The target was the Cyclin N-terminal domain of human G1/S-specific cyclin-D1.

Target sequence: LRAMLKAEETCAPSVSYFKCVQKEVLPSMRKIVATWMLEVCEEQKCEEEVFPLAMNYLDRFLSLEPVKKSRLQLLGATCMFVASKMKETIPLTAEKLCIYTDNSIRPEELLQMELLLVNKLKWNL

Starting minibinder sequence: NELRRYVREIKKLVKNGGPKRDVLKVLNKFMRAALEYGDDDDDEEEFDRLLDEVRDALREFRRR

Here is the predicted structure of the unmutated complex.
Amino acid sequence: LRAMLKAEETCAPSVSYFKCVQKEVLPSMRKIVATWMLEVCEEQKCEEEVFPLAMNYLDRFLSLEPVKKSRLQLLGATCMFVASKMKETIPLTAEKLCIYTDNSIRPEELLQMELLLVNKLKWNL
Amino acid sequence: NELRRYVREIKKLVKNGGPKRDVLKVLNKFMRAALEYGDDDDDEEEFDRLLDEVRDALREFRRR
Repeated sequence: LRAMLKAEETCAPSVSYFKCVQKEVLPSMRKIVATWMLEVCEEQKCEEEVFPLAMNYLDRFLSLEPVKKSRLQLLGATCMFVASKMKETIPLTAEKLCIYTDNSIRPEELLQMELLLVNKLKWNL
Repeated sequence: NELRRYVREIKKLVKNGGPKRDVLKVLNKFMRAALEYGDDDDDEEEFDRLLDEVRDALREFRRR
């Protein structure tokens, strides 16, 4: 019961975090990043579960942590990285994800954000 | 302006059957520019319109 209640809290409606947690991230920015995430998942032919799971991670993290709009793509890429590792036999690599950012993100940045994401979600993946 | 230019470029690449990699590169540019502009309510509505156009083009492209 406690674990279920905690999961519900971390999956709280994403709309409220635009007002209560985030200072720079707007609904249109989420939509834009989600659009890019979907296209990457489609191009890489990820398992169908990867995109919705990555969005779940994104919304949960945004509910907990203020994020600079300049780092929103990095967060999105990291969510796909983790979701892919959870759902796919041959997961996306950090290097491949960086290529999809047109190399605006280095692999070490992705790995560092992964640790922060997993820690904030308390390994409830 | 800059965002509309990227939208036109994406639509042109989709129409001409350009490489998906090139479409994604322009999408990256569109996204970065849109994240820079997202401070104004009027900008928010325009971004939603432009984003819908991009998403429509991308759906058409994915059907191969």

All structures and effects on binding described here were computed predictions, not laboratory measurements.

The R21M/N28A mutant of the binder was predicted to keep roughly its affinity. In helix 2, A28 still touched target T101 but gave up the asparagine's hydrogen bonds to W36, Q73 and the Y100 backbone, while M21 made new contact with target I99 and Y100. The gain may have offset the loss, and the starting sequence remained the working design.

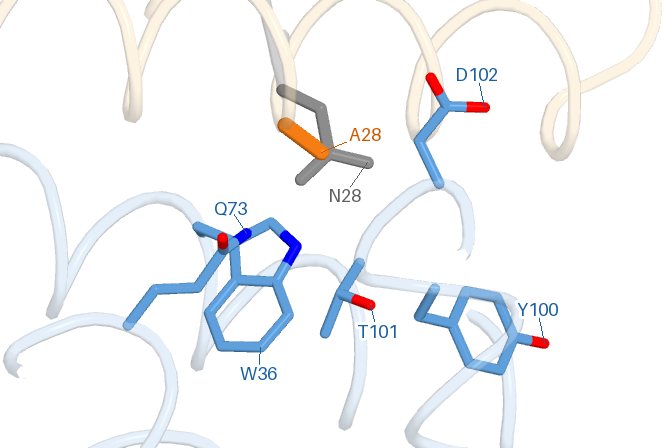
N28A beside target W36, Q73, Y100 and T101, with the old side chain in gray, the new one in orange and target residues in blue. Each close-up shows one of several predicted models, with close polar atoms joined by dashes; the description keeps to bonds found in a majority of the models.

Once K20L/D40E was introduced, predicted binding became weaker. L20 in helix 2 lay against target E43 as the lysine had, and loop position 40 made no lasting contact in either form. Removing a positive charge beside an acidic surface may have been costly, although binder D39 also lost its salt bridge to target K69.

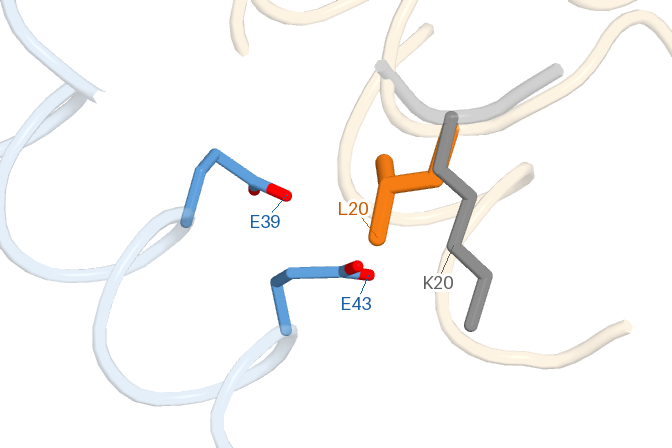
K20L beside target E39 and E43.

For M31I/L51W, modelled binding was weaker than that of the working design. M31 in helix 2 had nestled among target I32, V33, W36 and Q73, whereas isoleucine reached only I32 and W36. In helix 3, W51 kept the leucine's contact with target T35 but lost K31 and I32. Both sites stayed hydrophobic, suggesting that shape mattered.

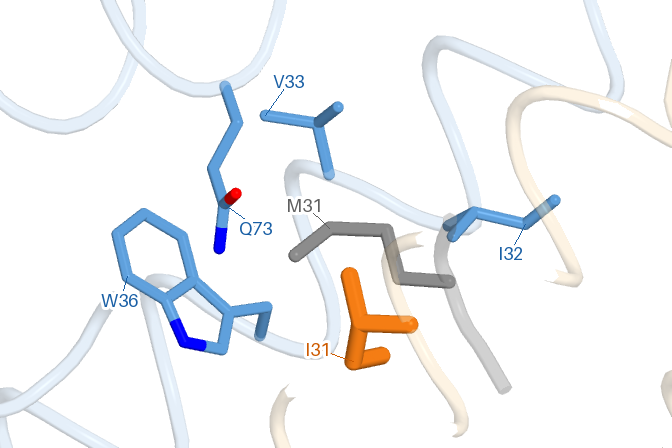
M31I among target I32, V33, W36 and Q73.

The N28F/F47Y mutant lost predicted affinity. F28 rested against target W36, Q73, T101 and I105, but its ring could not make the asparagine's side-chain hydrogen bonds. Y47 in helix 3 lost a glancing contact with target S28. Nonpolar bulk may have suited the partly polar site around position 28 poorly, though neither swap was tested alone.

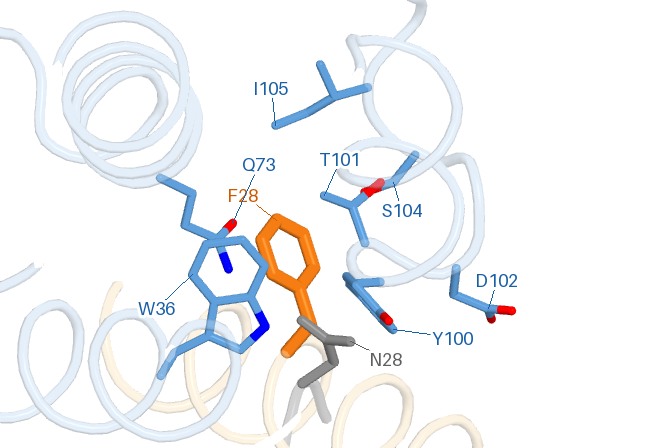
N28F with target W36, Q73, T101 and I105.

With K20L/M31L in place, the design was expected to bind more weakly. L20 still met target E43, and L31 retained all of the methionine's partners, so the contacts at these sites did not explain the decline. As in the earlier K20L mutant, binder N28 lost its hydrogen bond to target W36, and binder D39 its salt bridge to target K69.

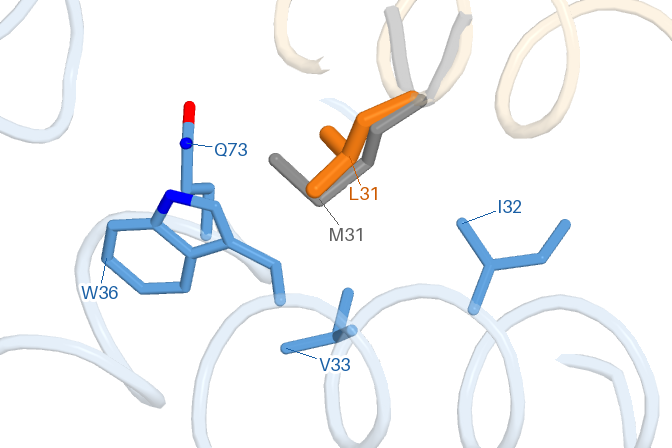
M31L among target I32, V33, W36 and Q73.

The computed binding of the G38L mutant was stronger than that of the working design. The glycine, in the loop after helix 2, had only grazed target L26 and M29. Leucine settled against M29 and formed a backbone hydrogen bond to target K69, although binder D39 lost its salt bridge there. Covering the nonpolar methionine plausibly supplied the gain, and G38L was carried forward.

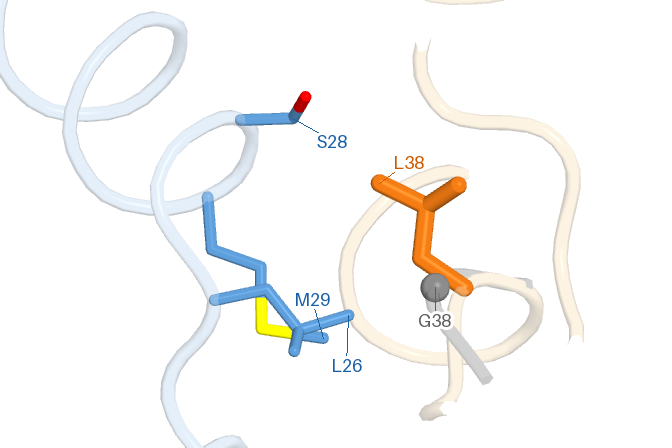
G38L near target L26, S28 and M29.

The K20R/M31I mutant was predicted to lose affinity. R20 kept the salt bridge that the lysine now made with target E39 and added one to E43, but I31 again lost target V33 and Q73. The shorter, β-branched isoleucine probably filled this site less well than flexible methionine, and the added charge pairing did not appear to compensate.

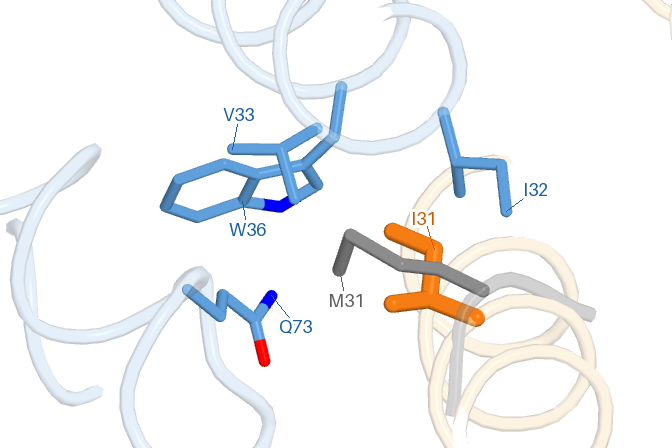
M31I with target I32, V33, W36 and Q73.

Once L27K/M31D was introduced, the design became a far weaker binder in the prediction. K27 in helix 2 formed a salt bridge with target E39 but abandoned the leucine's contact with W36, and D31 touched only target I32. Both swaps put charge against a largely hydrophobic surface, where the cost of shedding water was probably high.

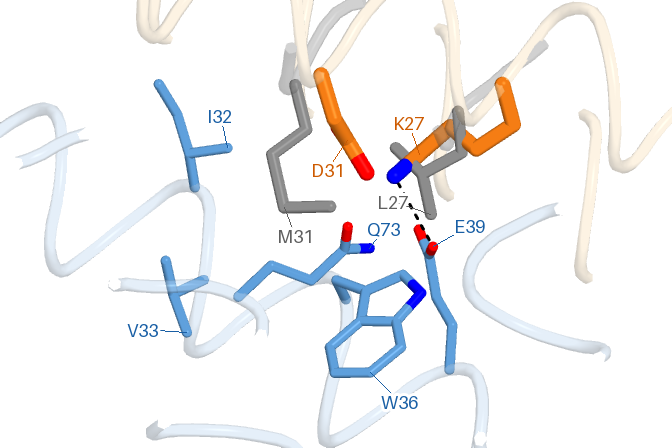
M31D and L27K with target I32, V33, W36, E39 and Q73.

For L3P/L35F, predicted binding was stronger than that of the working design. F35 in helix 2 kept the leucine's contact with target M29 and its backbone hydrogen bond to K69, while the larger ring also reached target I32 and L72. Position 3 in helix 1 made no sustained target contact before or after, so fuller hydrophobic packing was the likelier, though unproven, cause. Both swaps were carried forward.

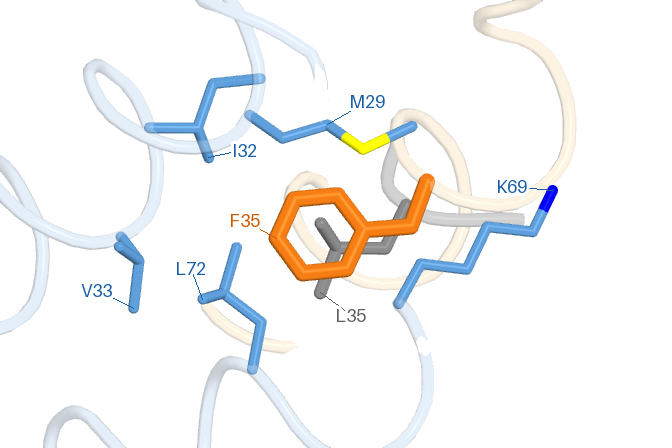
L35F among target M29, I32, K69 and L72.

The K20H mutant kept about the same modelled affinity and was not adopted. Histidine replaced the lysine's salt bridge to target E39 with hydrogen bonds to E39 and E43, and also touched E42. Hydrogen bonding could apparently stand in for charge pairing at this acidic patch.

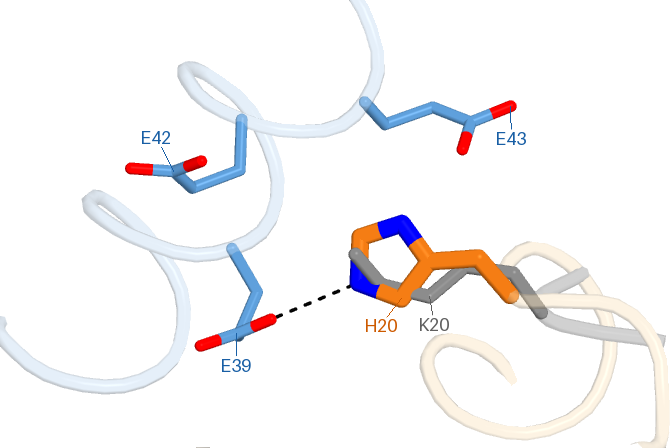
K20H beside target E39, E42 and E43.

After L27W/R62Y was introduced, computed binding weakened. W27 extended the leucine's contacts to target I32 and T35, but binder N28 lost its hydrogen bond to target W36, and binder K20 its salt bridge to target E39. In helix 3, Y62 lay against target E39 and E42 without the arginine's salt bridges. The lost polar interactions may have outweighed the added packing.

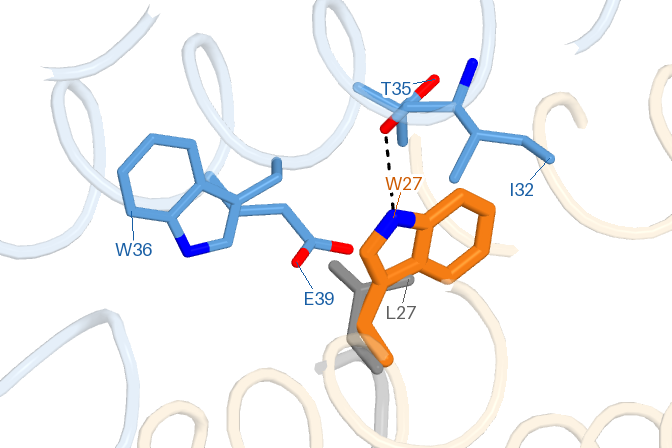
L27W with target I32, T35, W36 and E39.

The predicted binding of the L24I mutant was on par with that of the working design, which stayed unchanged. Isoleucine in helix 2 preserved the leucine's contacts with target E39, E43 and Y100 and added V40, while binder F30 lost contact with target I32. Either aliphatic side chain seemed to fit.

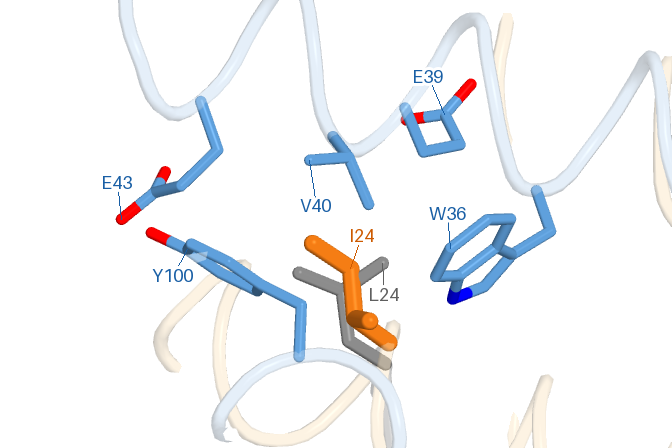
L24I among target E39, V40, E43 and Y100.

The R55I mutant was expected to lose affinity. The arginine in helix 3 had donated a hydrogen bond to target T35, whereas isoleucine only brushed K31 and T35. A short nonpolar side chain could not engage the threonine hydroxyl, a plausible reason for the decline, although binder R32 also lost hydrogen bonds.

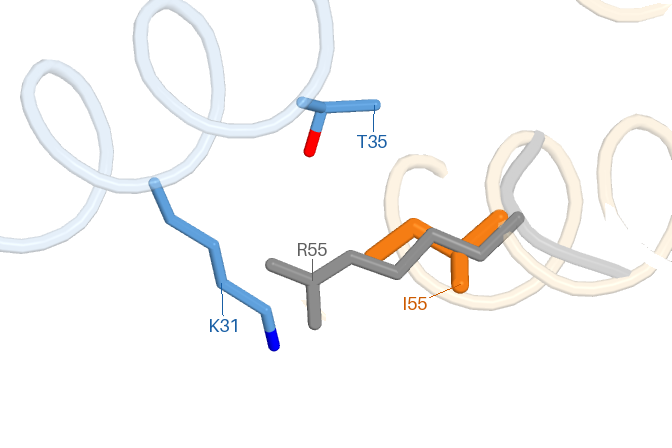
R55I near target K31 and T35.

Once K20H/E60A was introduced, predicted binding became neither appreciably tighter nor weaker. H20 again exchanged a salt bridge for hydrogen bonds to target E39 and E43, and position 60 in helix 3 had no stable target partner as glutamate or alanine. This agreed with K20H alone, and neither swap was kept.

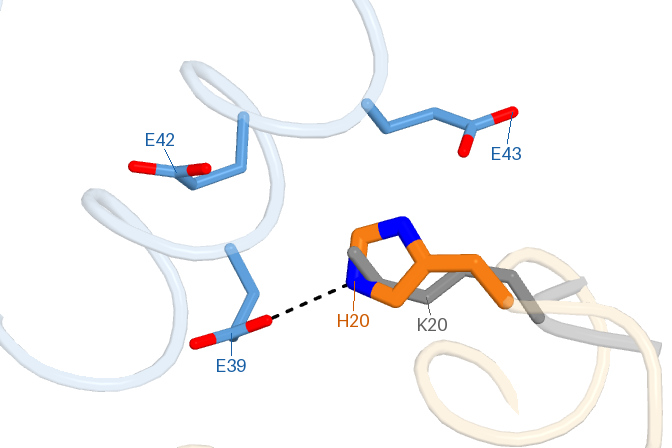
K20H with target E39, E42 and E43.

For Y37F, modelled binding was comparable to that of the working design. Neither ring at this helix 2 position engaged the target consistently, so the hydroxyl presumably contributed little to the interface. The tyrosine was retained.

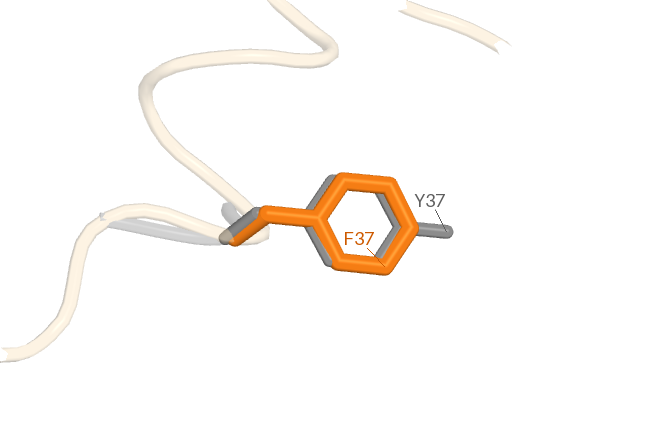
Y37F, with no target residue close enough to be drawn.

The K25R/R55Q mutant roughly held its predicted affinity and was set aside. R25 in helix 2 added a salt bridge to the lysine's contact with target D102, and Q55 preserved the hydrogen bond to target T35. Together with R55I, this suggested that position 55 needed hydrogen bonding more than charge, although K25R could have masked a loss.

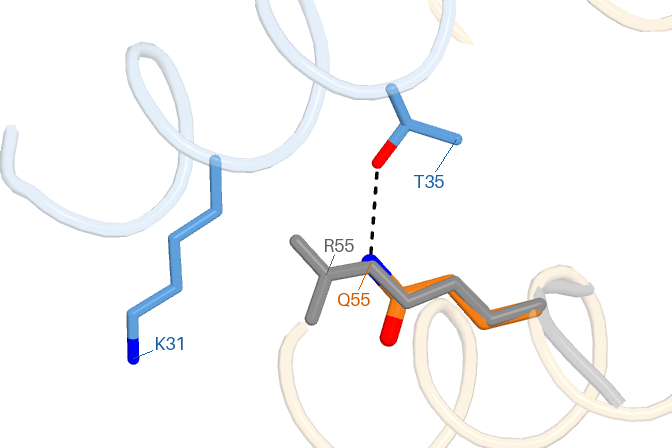
R55Q near target K31 and T35.

With R32H introduced, computed binding stayed about level. Histidine in helix 2 kept the arginine's hydrogen bond to target Q73 but lost those to S104 and the T101 backbone. These were perhaps dispensable, or offset by a restored salt bridge between binder D39 and target K69. The swap was not retained.

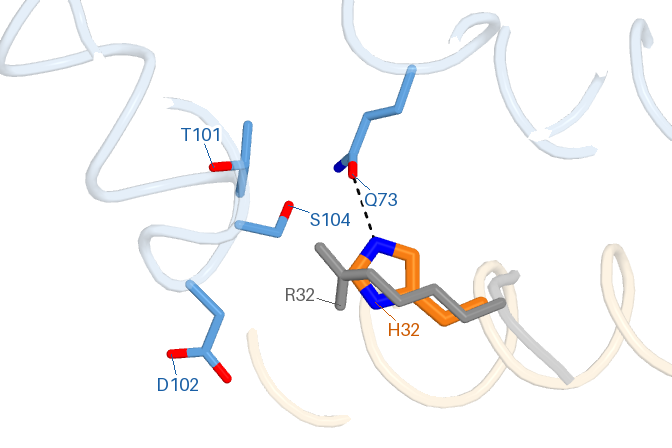
R32H with target Q73, T101, D102 and S104.

The predicted binding of the D48Q/L51I mutant was similar to that of the working design. In helix 3, Q48 replaced a salt bridge to target K31 with a hydrogen bond, while binder D52 took over the charge pairing. I51 kept target K31 and I32 and traded T35 for S28. These exchanges seemed to balance, and neither swap was adopted.

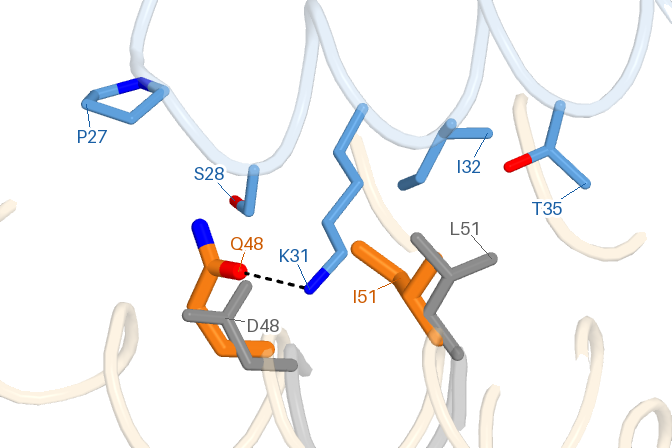
L51I and D48Q with target S28, K31, I32 and T35.

The L24I/L58F mutant gained predicted affinity, and both swaps were kept. I24 again added target V40, while F58 in helix 3 lay against target E39 as the leucine had. Because L24I alone had made little difference, the gain probably required F58, by itself or together with I24. The ring may have covered more of the glutamate's aliphatic stem, but the contacts did not establish this.

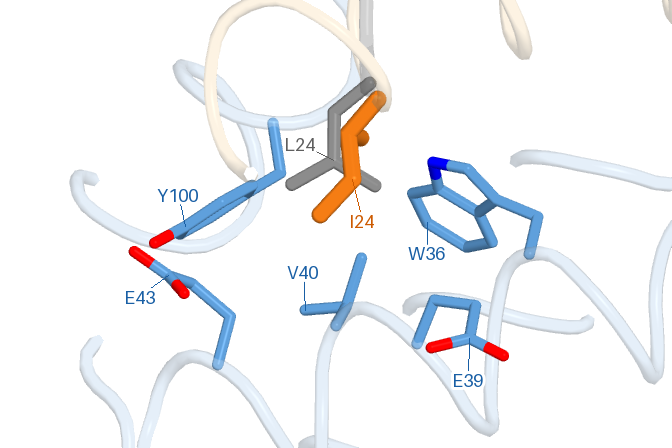
L24I with target W36, E39, V40, E43 and Y100.

The best design overall therefore carried L3P/L24I/L35F/G38L/L58F. It was predicted to bind far better than the starting sequence, and its interface was modelled with confidence.

Final sequence: NEPRRYVREIKKLVKNGGPKRDVIKVLNKFMRAAFEYLDDDDDEEEFDRLLDEVRDAFREFRRR

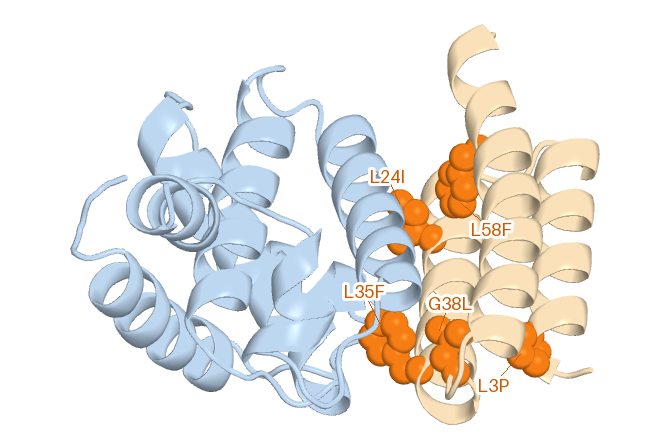
The whole final complex, with the target in pale blue, the binder in pale orange and side chains that differ from the start as orange spheres.

Overall, the predictions favored a binder whose helix 2 and following loop covered the target's hydrophobic surface with well-fitted side chains. At the centre, this meant a flexible methionine at 31 against target I32, V33 and W36, and a leucine at 27 against W36. Around target M29, it meant leucine at 38 and phenylalanine at 35, whose ring also reached I32 and L72. Aliphatic residues at binder positions 24 and 51 and phenylalanine at 58 completed the packing.

Around this core, the predictions favored polar partners: lysine or histidine at 20 and arginine at 62 for the target's acidic patch of E39, E42 and E43, and aspartate or glutamine at 48 for target S28 and K31. Asparagine at 28 suited target W36, Q73 and Y100, though alanine was tolerated alongside R21M. Position 55 appeared to prefer a hydrogen-bonding side chain, although it made no steady contact in the final model.

The changes to avoid were, above all, charges at binder positions 27 and 31 together, and also isoleucine at 55. Branched residues at 31, leucine at 20 and aromatic residues at 27, 28, 51 or 62 likewise accompanied weaker predicted binding, but only in paired swaps, so their individual costs remained uncertain.